The target is the small ribosomal subunit protein bS16 from a member of the Spirochaetota, part of the machinery that translates messenger RNA into protein.

Target sequence: MVKIRLKRFGTKKRPYYRIVVAESRNPRDGRVLDEVGLYHPIEKDPEKQIVVKEEQVREWLKRGAQPSETVKRLLNKKNITVK

The starting binder is an antibody Fv, a heavy-chain variable domain (HC) paired with a light-chain one (LC).

Starting design, HC then LC: VH: QVQLQESGPGLVAPSQSLSITCTVSGFSLDEYMLNWVRQPPGKGLEWLGMIDLEDIATYNSALKSRLSISKDNSKSQVFLKMNSLHTDDTARYYCARLDDNISFYWGQGTTLTVSS VL: DIVLTQSPASLSASVGETVTITCRASGNIYNMLAWYQQKQGKSPQLLVYYASNLADGVPSRFSGSGSGTQYSLKINSLQPEDFGSYYCQHGLELPFTFGGGTKLEIK

Residues are numbered sequentially along each chain, not by an antibody scheme. The structures here, like the changes in binding, are computed, not measured.

In the starting model, HC sits over a loop of the target. HC Met33, Met50 and Leu98 surround target Phe9, HC Glu31 rests on Thr11, HC Asp52 forms a salt bridge with Lys7, and HC Asp100 forms one with Arg14. HC Ile102 lies on Tyr16. LC covers strands and a helix: Tyr30 and Met32 meet Val51, Lys53 and Leu38, while Tyr50 and Asn53 meet Lys48. In the third LC loop, the backbones of Gly91, Leu92 and Leu94 hydrogen-bond to Arg18 and Glu35, Glu93 forms a salt bridge with Lys53, and Phe96 packs on Arg18. This design is the first incumbent.

## HC D100P with LC G91A

What if two third-loop residues change together? HC Asp100 packs on Arg14 and forms a salt bridge with it; LC Gly91 offers a backbone hydrogen bond to Arg18.

Predicted affinity falls, and the incumbent stays. Pro100 still packs on Arg14 but, being uncharged, cannot keep the salt bridge. Ala91 loses the bond to Arg18 and only grazes Leu38. Both losses plausibly matter, but the pair cannot say which matters more.

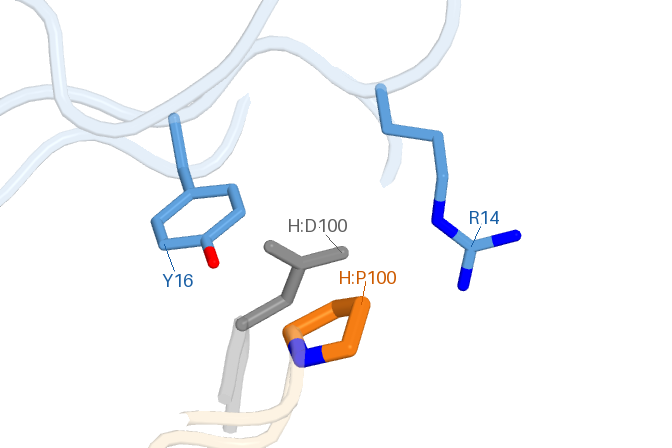
HC D100P near target Arg14 and Tyr16, with the old side chain gray, the new one orange and the target's residues blue. Here and below, any dashes link polar atoms that lie close in one sampled model; the description keeps to bonds found in a majority of the models.

## LC N53H

Can histidine replace asparagine in the second LC loop, where Asn53 hydrogen-bonds to Lys48?

Predicted affinity is essentially unchanged, so the incumbent stays. His53 makes the same hydrogen bond to Lys48. Both side chains are polar, which probably explains why the swap costs so little.

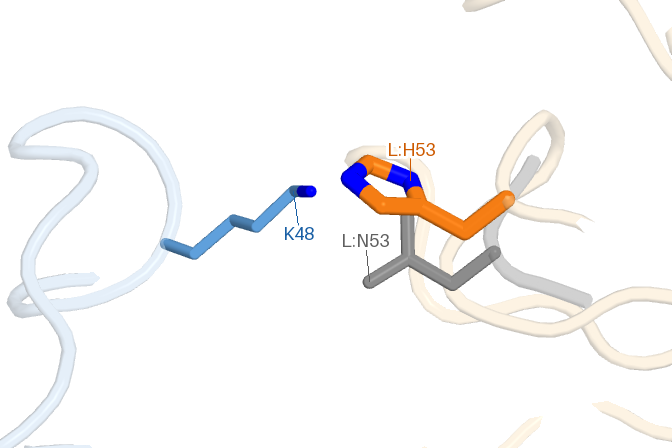
LC N53H beside target Lys48.

## HC D52Q

How much does the charge on HC Asp52 matter? Its salt bridge with Lys7 disappears if neutral glutamine takes its place.

The modelled interaction holds about level, and the incumbent is kept. Gln52 only skims Arg8 and Phe9. HC Met33 now packs on Gly10, but HC Glu31 leaves Thr11, LC Asn53 loses its hydrogen bond to Lys48, and LC Leu94 no longer packs on Glu35. With more contacts lost than gained, the contacts do not explain the level result.

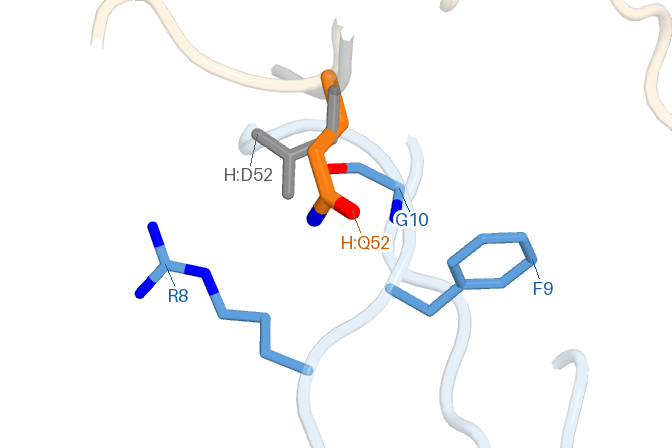
HC D52Q near target Arg8, Phe9 and Gly10, with the old binder laid onto the new pose.

## LC L92D with LC L94W

What happens when both leucines of the third LC loop change? Leu92 packs on Lys53 and Leu94 on Glu35, and their backbones hydrogen-bond to Arg18 and Glu35 respectively.

This candidate is predicted to destabilize the complex severely; the incumbent stays. The model finds no binding pose it can trust, so there are no new contacts to read. One mutation adds charge and the other bulk, and either could be at fault.

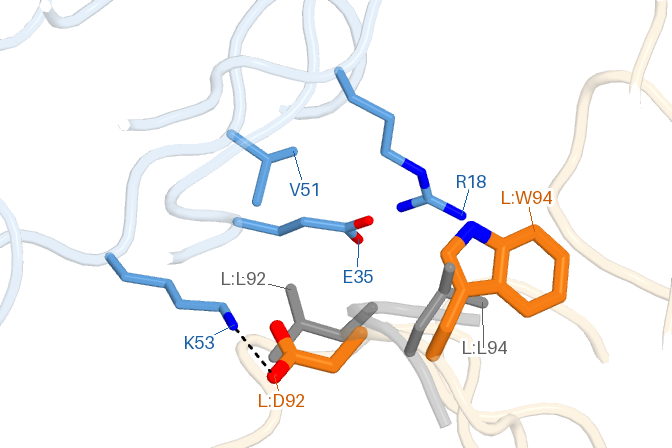
LC L92D and L94W near target Arg18, Glu35, Val51 and Lys53.

## LC Y50D with LC L94I

Would an acidic residue suit the spot where LC Tyr50 packs on Lys48? Here it comes with a mild change at Leu94, which packs on Glu35 and hydrogen-bonds to it through its backbone.

Predicted affinity drops steeply, and the incumbent remains. Again the predicted pose is too uncertain to interpret. Aspartate's charge is opposite to that of lysine, but it lacks tyrosine's broad ring, which may be the greater loss. L94I could also contribute.

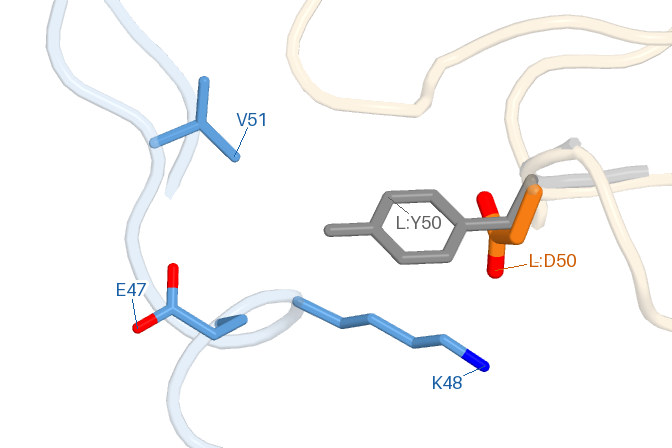
LC Y50D near target Glu47, Lys48 and Val51, with the variant laid onto the earlier design's pose.

## HC D100P with LC M32G

What if D100P returns, now paired with the loss of LC Met32's side chain? HC Asp100 has its salt bridge with Arg14, and Met32 packs on Leu38.

The modelled interaction becomes far weaker, so the incumbent is retained. No dependable pose emerges. Proline removes a charge and glycine a greasy side chain, both likely costs, but their shares cannot be separated.

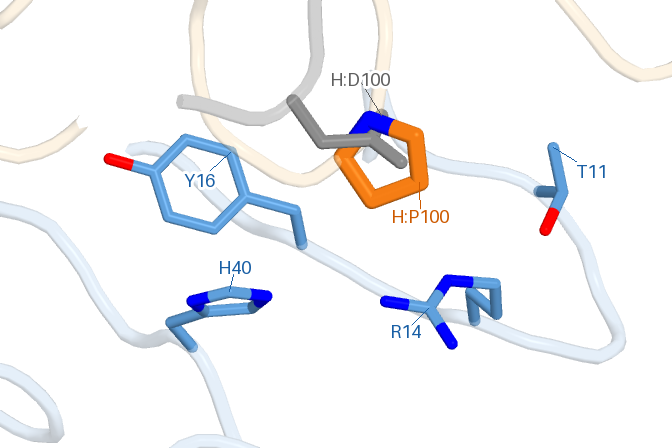
HC D100P near target Thr11, Arg14, Tyr16 and His40.

## HC D52Y with LC Y30W

Can larger aromatic residues serve at two sites? HC Asp52 forms a salt bridge with Lys7, while LC Tyr30 packs on Val51 and Lys53.

The pair is predicted to destabilize the complex by a wide margin, and the incumbent stands. The model does not settle on a reliable arrangement, so the contacts give no reason. Tyr52 cannot replace the lost charge, though D52Q suggests that this loss alone need not be costly.

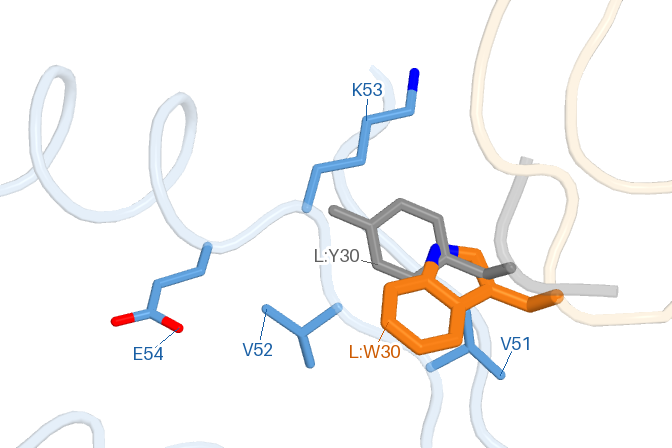
LC Y30W near target Val51, Val52, Lys53 and Glu54.

## HC D52R

What if the charge at HC position 52 is reversed, replacing the aspartate that pairs with Lys7?

Predicted affinity falls, leaving the incumbent in place. Arg52 now sits near Lys7, positive beside positive, and LC Glu93 comes close to Glu35, negative beside negative. The contacts of HC Glu31 with Thr11, LC Asn53 with Lys48 and LC Leu94 with Glu35 also go. Since neutral glutamine holds level here, repulsion is the likelier problem, more than the missing salt bridge.

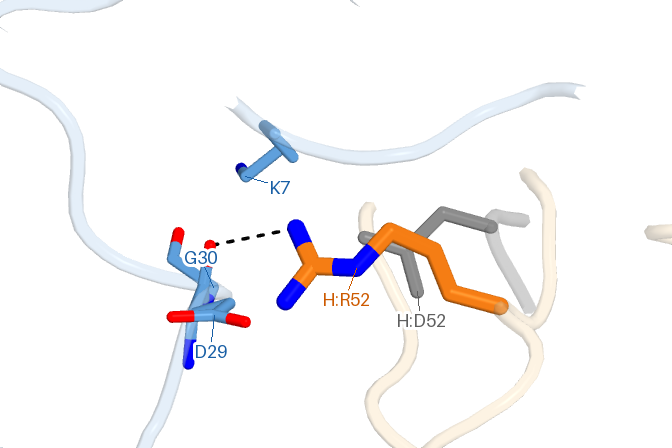
HC D52R near target Lys7, Asp29 and Gly30.

## LC S52D with LC N53S

Can the second LC loop make more of Lys48? Ser52 has no steady contact with the target; Asn53 hydrogen-bonds to Lys48.

Predicted affinity rises, and this candidate becomes the incumbent. Asp52 forms a salt bridge with Lys48, and Ser53 keeps a hydrogen bond to it. Elsewhere, HC Asn101 gains hydrogen bonds to Arg18 and His40, and LC Met32 packs on Val51. The new opposite-charge pair is a reasonable explanation, but the mutations are not tested apart.

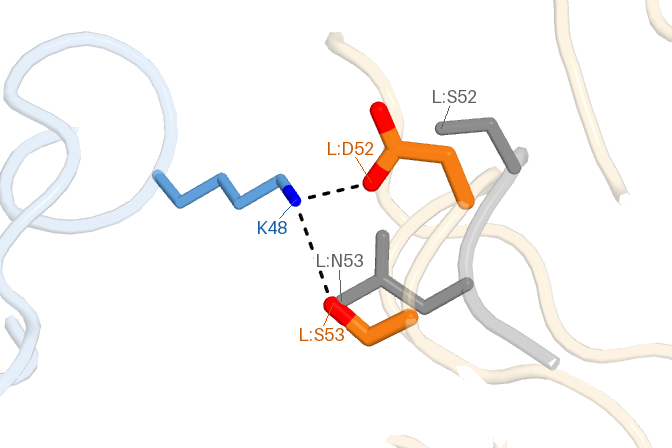
LC S52D and N53S beside target Lys48.

## HC D100G

Does HC position 100 need a side chain in the new incumbent? Asp100 now makes only slight contact with Arg14, Tyr16 and His40.

The modelled interaction gets weaker, and the incumbent stays. Gly100 still grazes Tyr16 and His40. The clearer losses lie elsewhere: HC Asn101 to His40, LC Met32 to Val51 and LC Ser53 to Lys48. Removing the side chain may disturb its surroundings more than its own few contacts suggest.

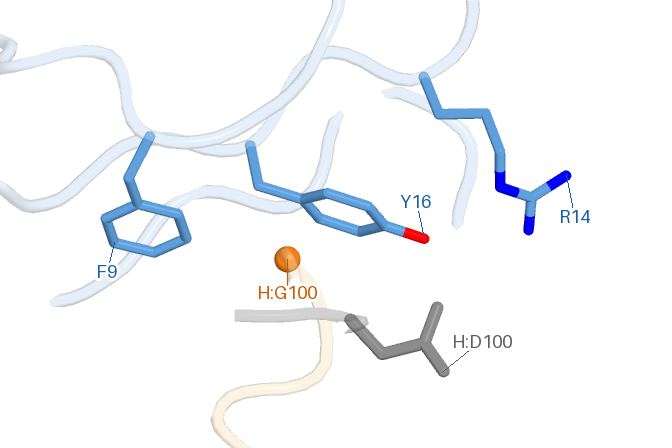
HC D100G near target Phe9, Arg14 and Tyr16.

## HC M33A

Is a long side chain best against Phe9, where HC Met33 packs?

The mutation is predicted to stabilize the complex, and the candidate becomes the incumbent. Ala33 still packs on Phe9, and HC Leu53 joins it there. HC Asp100 now packs on Tyr16 and HC Asn101 on Arg18, while LC Met32 leaves Val51. The smaller alanine may make room for Leu53 beside the ring.

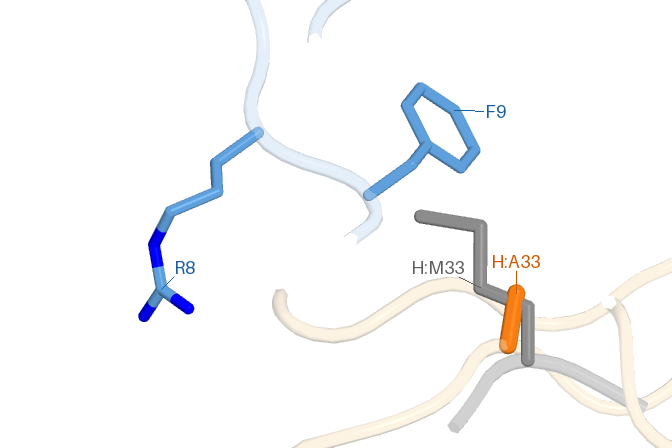
HC M33A near target Arg8 and Phe9.

## HC T58E with HC D99E

Can residues without steady contacts still matter? Neither HC Thr58 nor HC Asp99 has one. The first mutation adds a negative charge; the second keeps the charge on a longer side chain.

Predicted affinity climbs again, giving a new incumbent. Glu58 still has no steady contact, and Glu99 only brushes Arg14. LC Met32 returns to Val51, and LC Tyr50 hydrogen-bonds to His40 and packs on Glu43. In exchange, HC Asp100 gives up a salt bridge with Arg14 and HC Asn101 its packing on Arg18. Extra negative charge may suit the nearby basic residues, but the direct contacts do not establish this or separate the mutations.

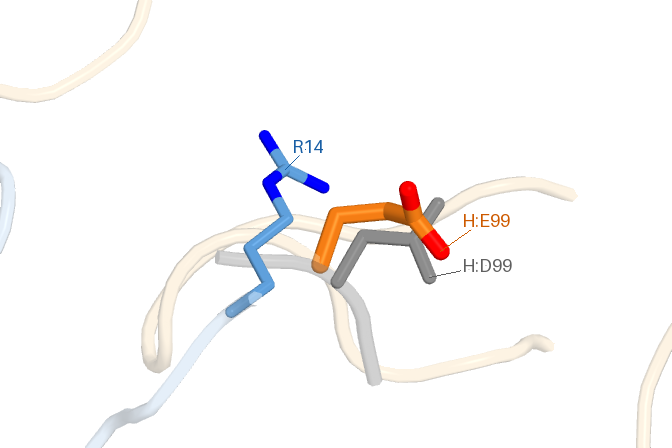
HC D99E beside target Arg14.

## HC D100G, tried again

Does glycine fare differently now that HC Asp100 packs on Tyr16?

The modelled interaction weakens greatly, and the incumbent is unchanged. Gly100 only lightly touches Tyr16 and His40, HC Asn101 stops packing on Tyr16, and LC Met32 leaves Val51. The lost side chain probably had more to contribute in this pose.

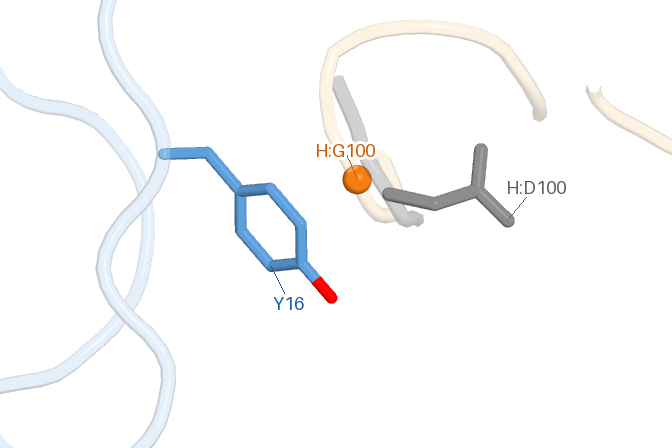
HC D100G beside target Tyr16.

## LC F96W

Would a larger aromatic ring improve on LC Phe96, which packs on Arg18?

Predicted affinity falls sharply; the incumbent stays. Yet Trp96 still packs on Arg18, and HC Asp100 even regains a salt bridge with Arg14. The contacts do not explain the result. Tryptophan's extra bulk may fit poorly, but that is only a guess.

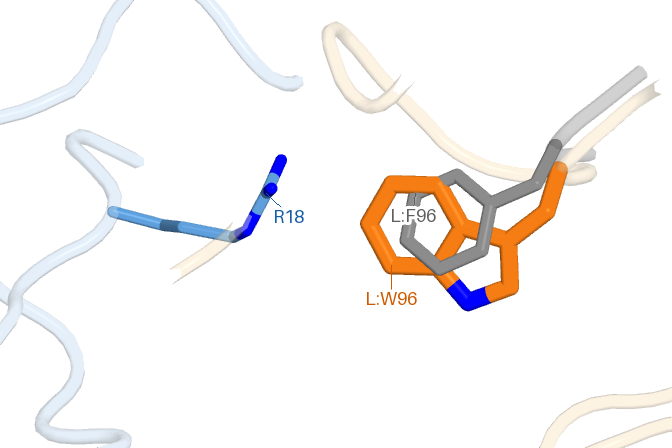
LC F96W beside target Arg18.

## HC I102R with LC F96W

Does an arginine in the third HC loop change the picture for Trp96? HC Ile102 lightly touches Arg18 and Leu38, and LC Phe96 packs on Arg18.

The combination is predicted to destabilize the complex strongly, so the incumbent holds. The whole pose shifts. Arg102 packs on Phe9, Tyr16 and Leu38, HC Leu53 reaches Gly10, and new salt bridges link HC Glu54 to Arg8 and HC Asp100 to Arg14. But Trp96 has no steady contact, and HC Ala33, Asp52 and Asn101 lose Phe9, Lys7 and Tyr16 respectively. As F96W does badly alone, I102R cannot be judged here.

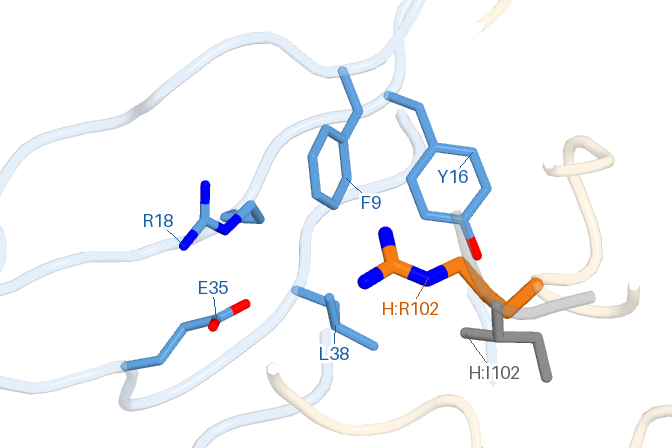
HC I102R near target Phe9, Tyr16, Arg18, Glu35 and Leu38.

## HC I56D with LC F96W

And if Trp96 is paired with a new charge in the second HC loop? HC Ile56 just touches Asp29; LC Phe96 packs on Arg18.

The modelled interaction is much weaker, and the incumbent stays. Neither new residue has a steady contact. HC Glu58 pairs with Lys7, HC Asp100 with Arg14, and HC Ile102 packs on Phe9, but HC Glu31, Ala33 and Asn101 lose Thr11, Phe9 and Tyr16. Asp56 would bring negative charge near Asp29, a possible handicap, though F96W alone already does badly.

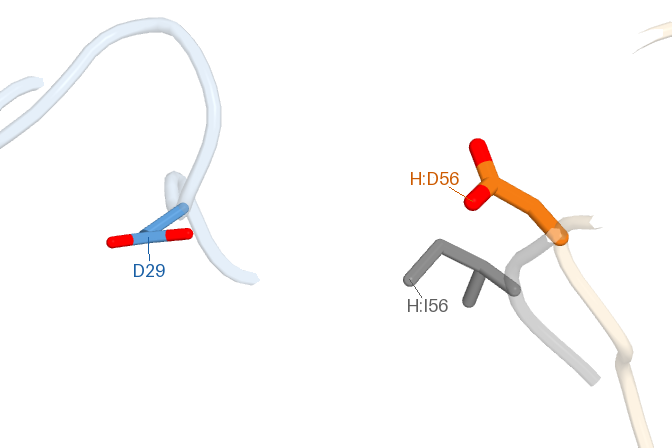
HC I56D beside target Asp29.

## The best design and what this target wants

The best design carries HC M33A, T58E and D99E with LC S52D and N53S, and its predicted affinity is far above that of the start.

Final design, HC then LC: VH: QVQLQESGPGLVAPSQSLSITCTVSGFSLDEYALNWVRQPPGKGLEWLGMIDLEDIAEYNSALKSRLSISKDNSKSQVFLKMNSLHTDDTARYYCARLEDNISFYWGQGTTLTVSS VL: DIVLTQSPASLSASVGETVTITCRASGNIYNMLAWYQQKQGKSPQLLVYYADSLADGVPSRFSGSGSGTQYSLKINSLQPEDFGSYYCQHGLELPFTFGGGTKLEIK

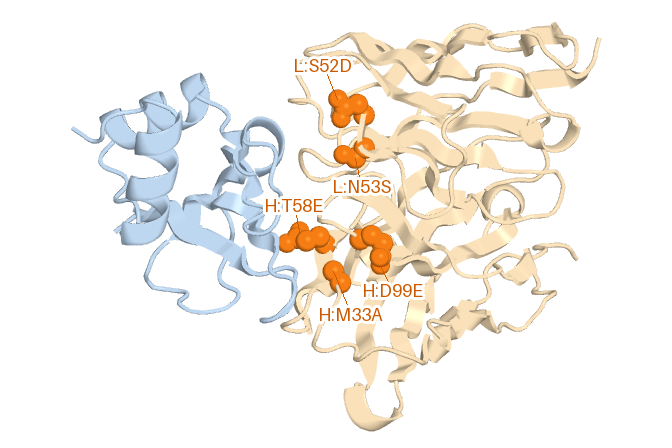
The whole final complex, with the target pale blue, the binder pale orange and the side chains that differ from the start as orange spheres.

The predictions favor a greasy pocket around target Phe9, built by HC Ala33, Met50, Leu53 and Leu98, with a small residue at position 33. Beside it, HC position 52 pairs with Lys7 as aspartate and tolerates neutral glutamine, but arginine does worse. HC position 100 favors aspartate: glycine lowers predicted affinity twice, and proline does poorly in both pairs that include it. Its salt bridge with Arg14 is not the whole story, since the best design lacks it. HC Asn101 contributes polar contacts to Tyr17, Arg18 and His40.

On LC, Lys48 calls for acidic and polar partners, here Asp52 and Ser53; at 53, asparagine and histidine perform alike. Tyr30, Met32 and Tyr50 supply broad packing, and pairs that alter them do badly, though no single residue can be blamed. The same doubt covers Gly91, Leu92 and Leu94, whose backbones bond to Arg18 and Glu35. Phe96 is best left alone, since tryptophan does badly in every setting. Glutamates at HC 58 and 99 come with a gain, but their separate value is unknown.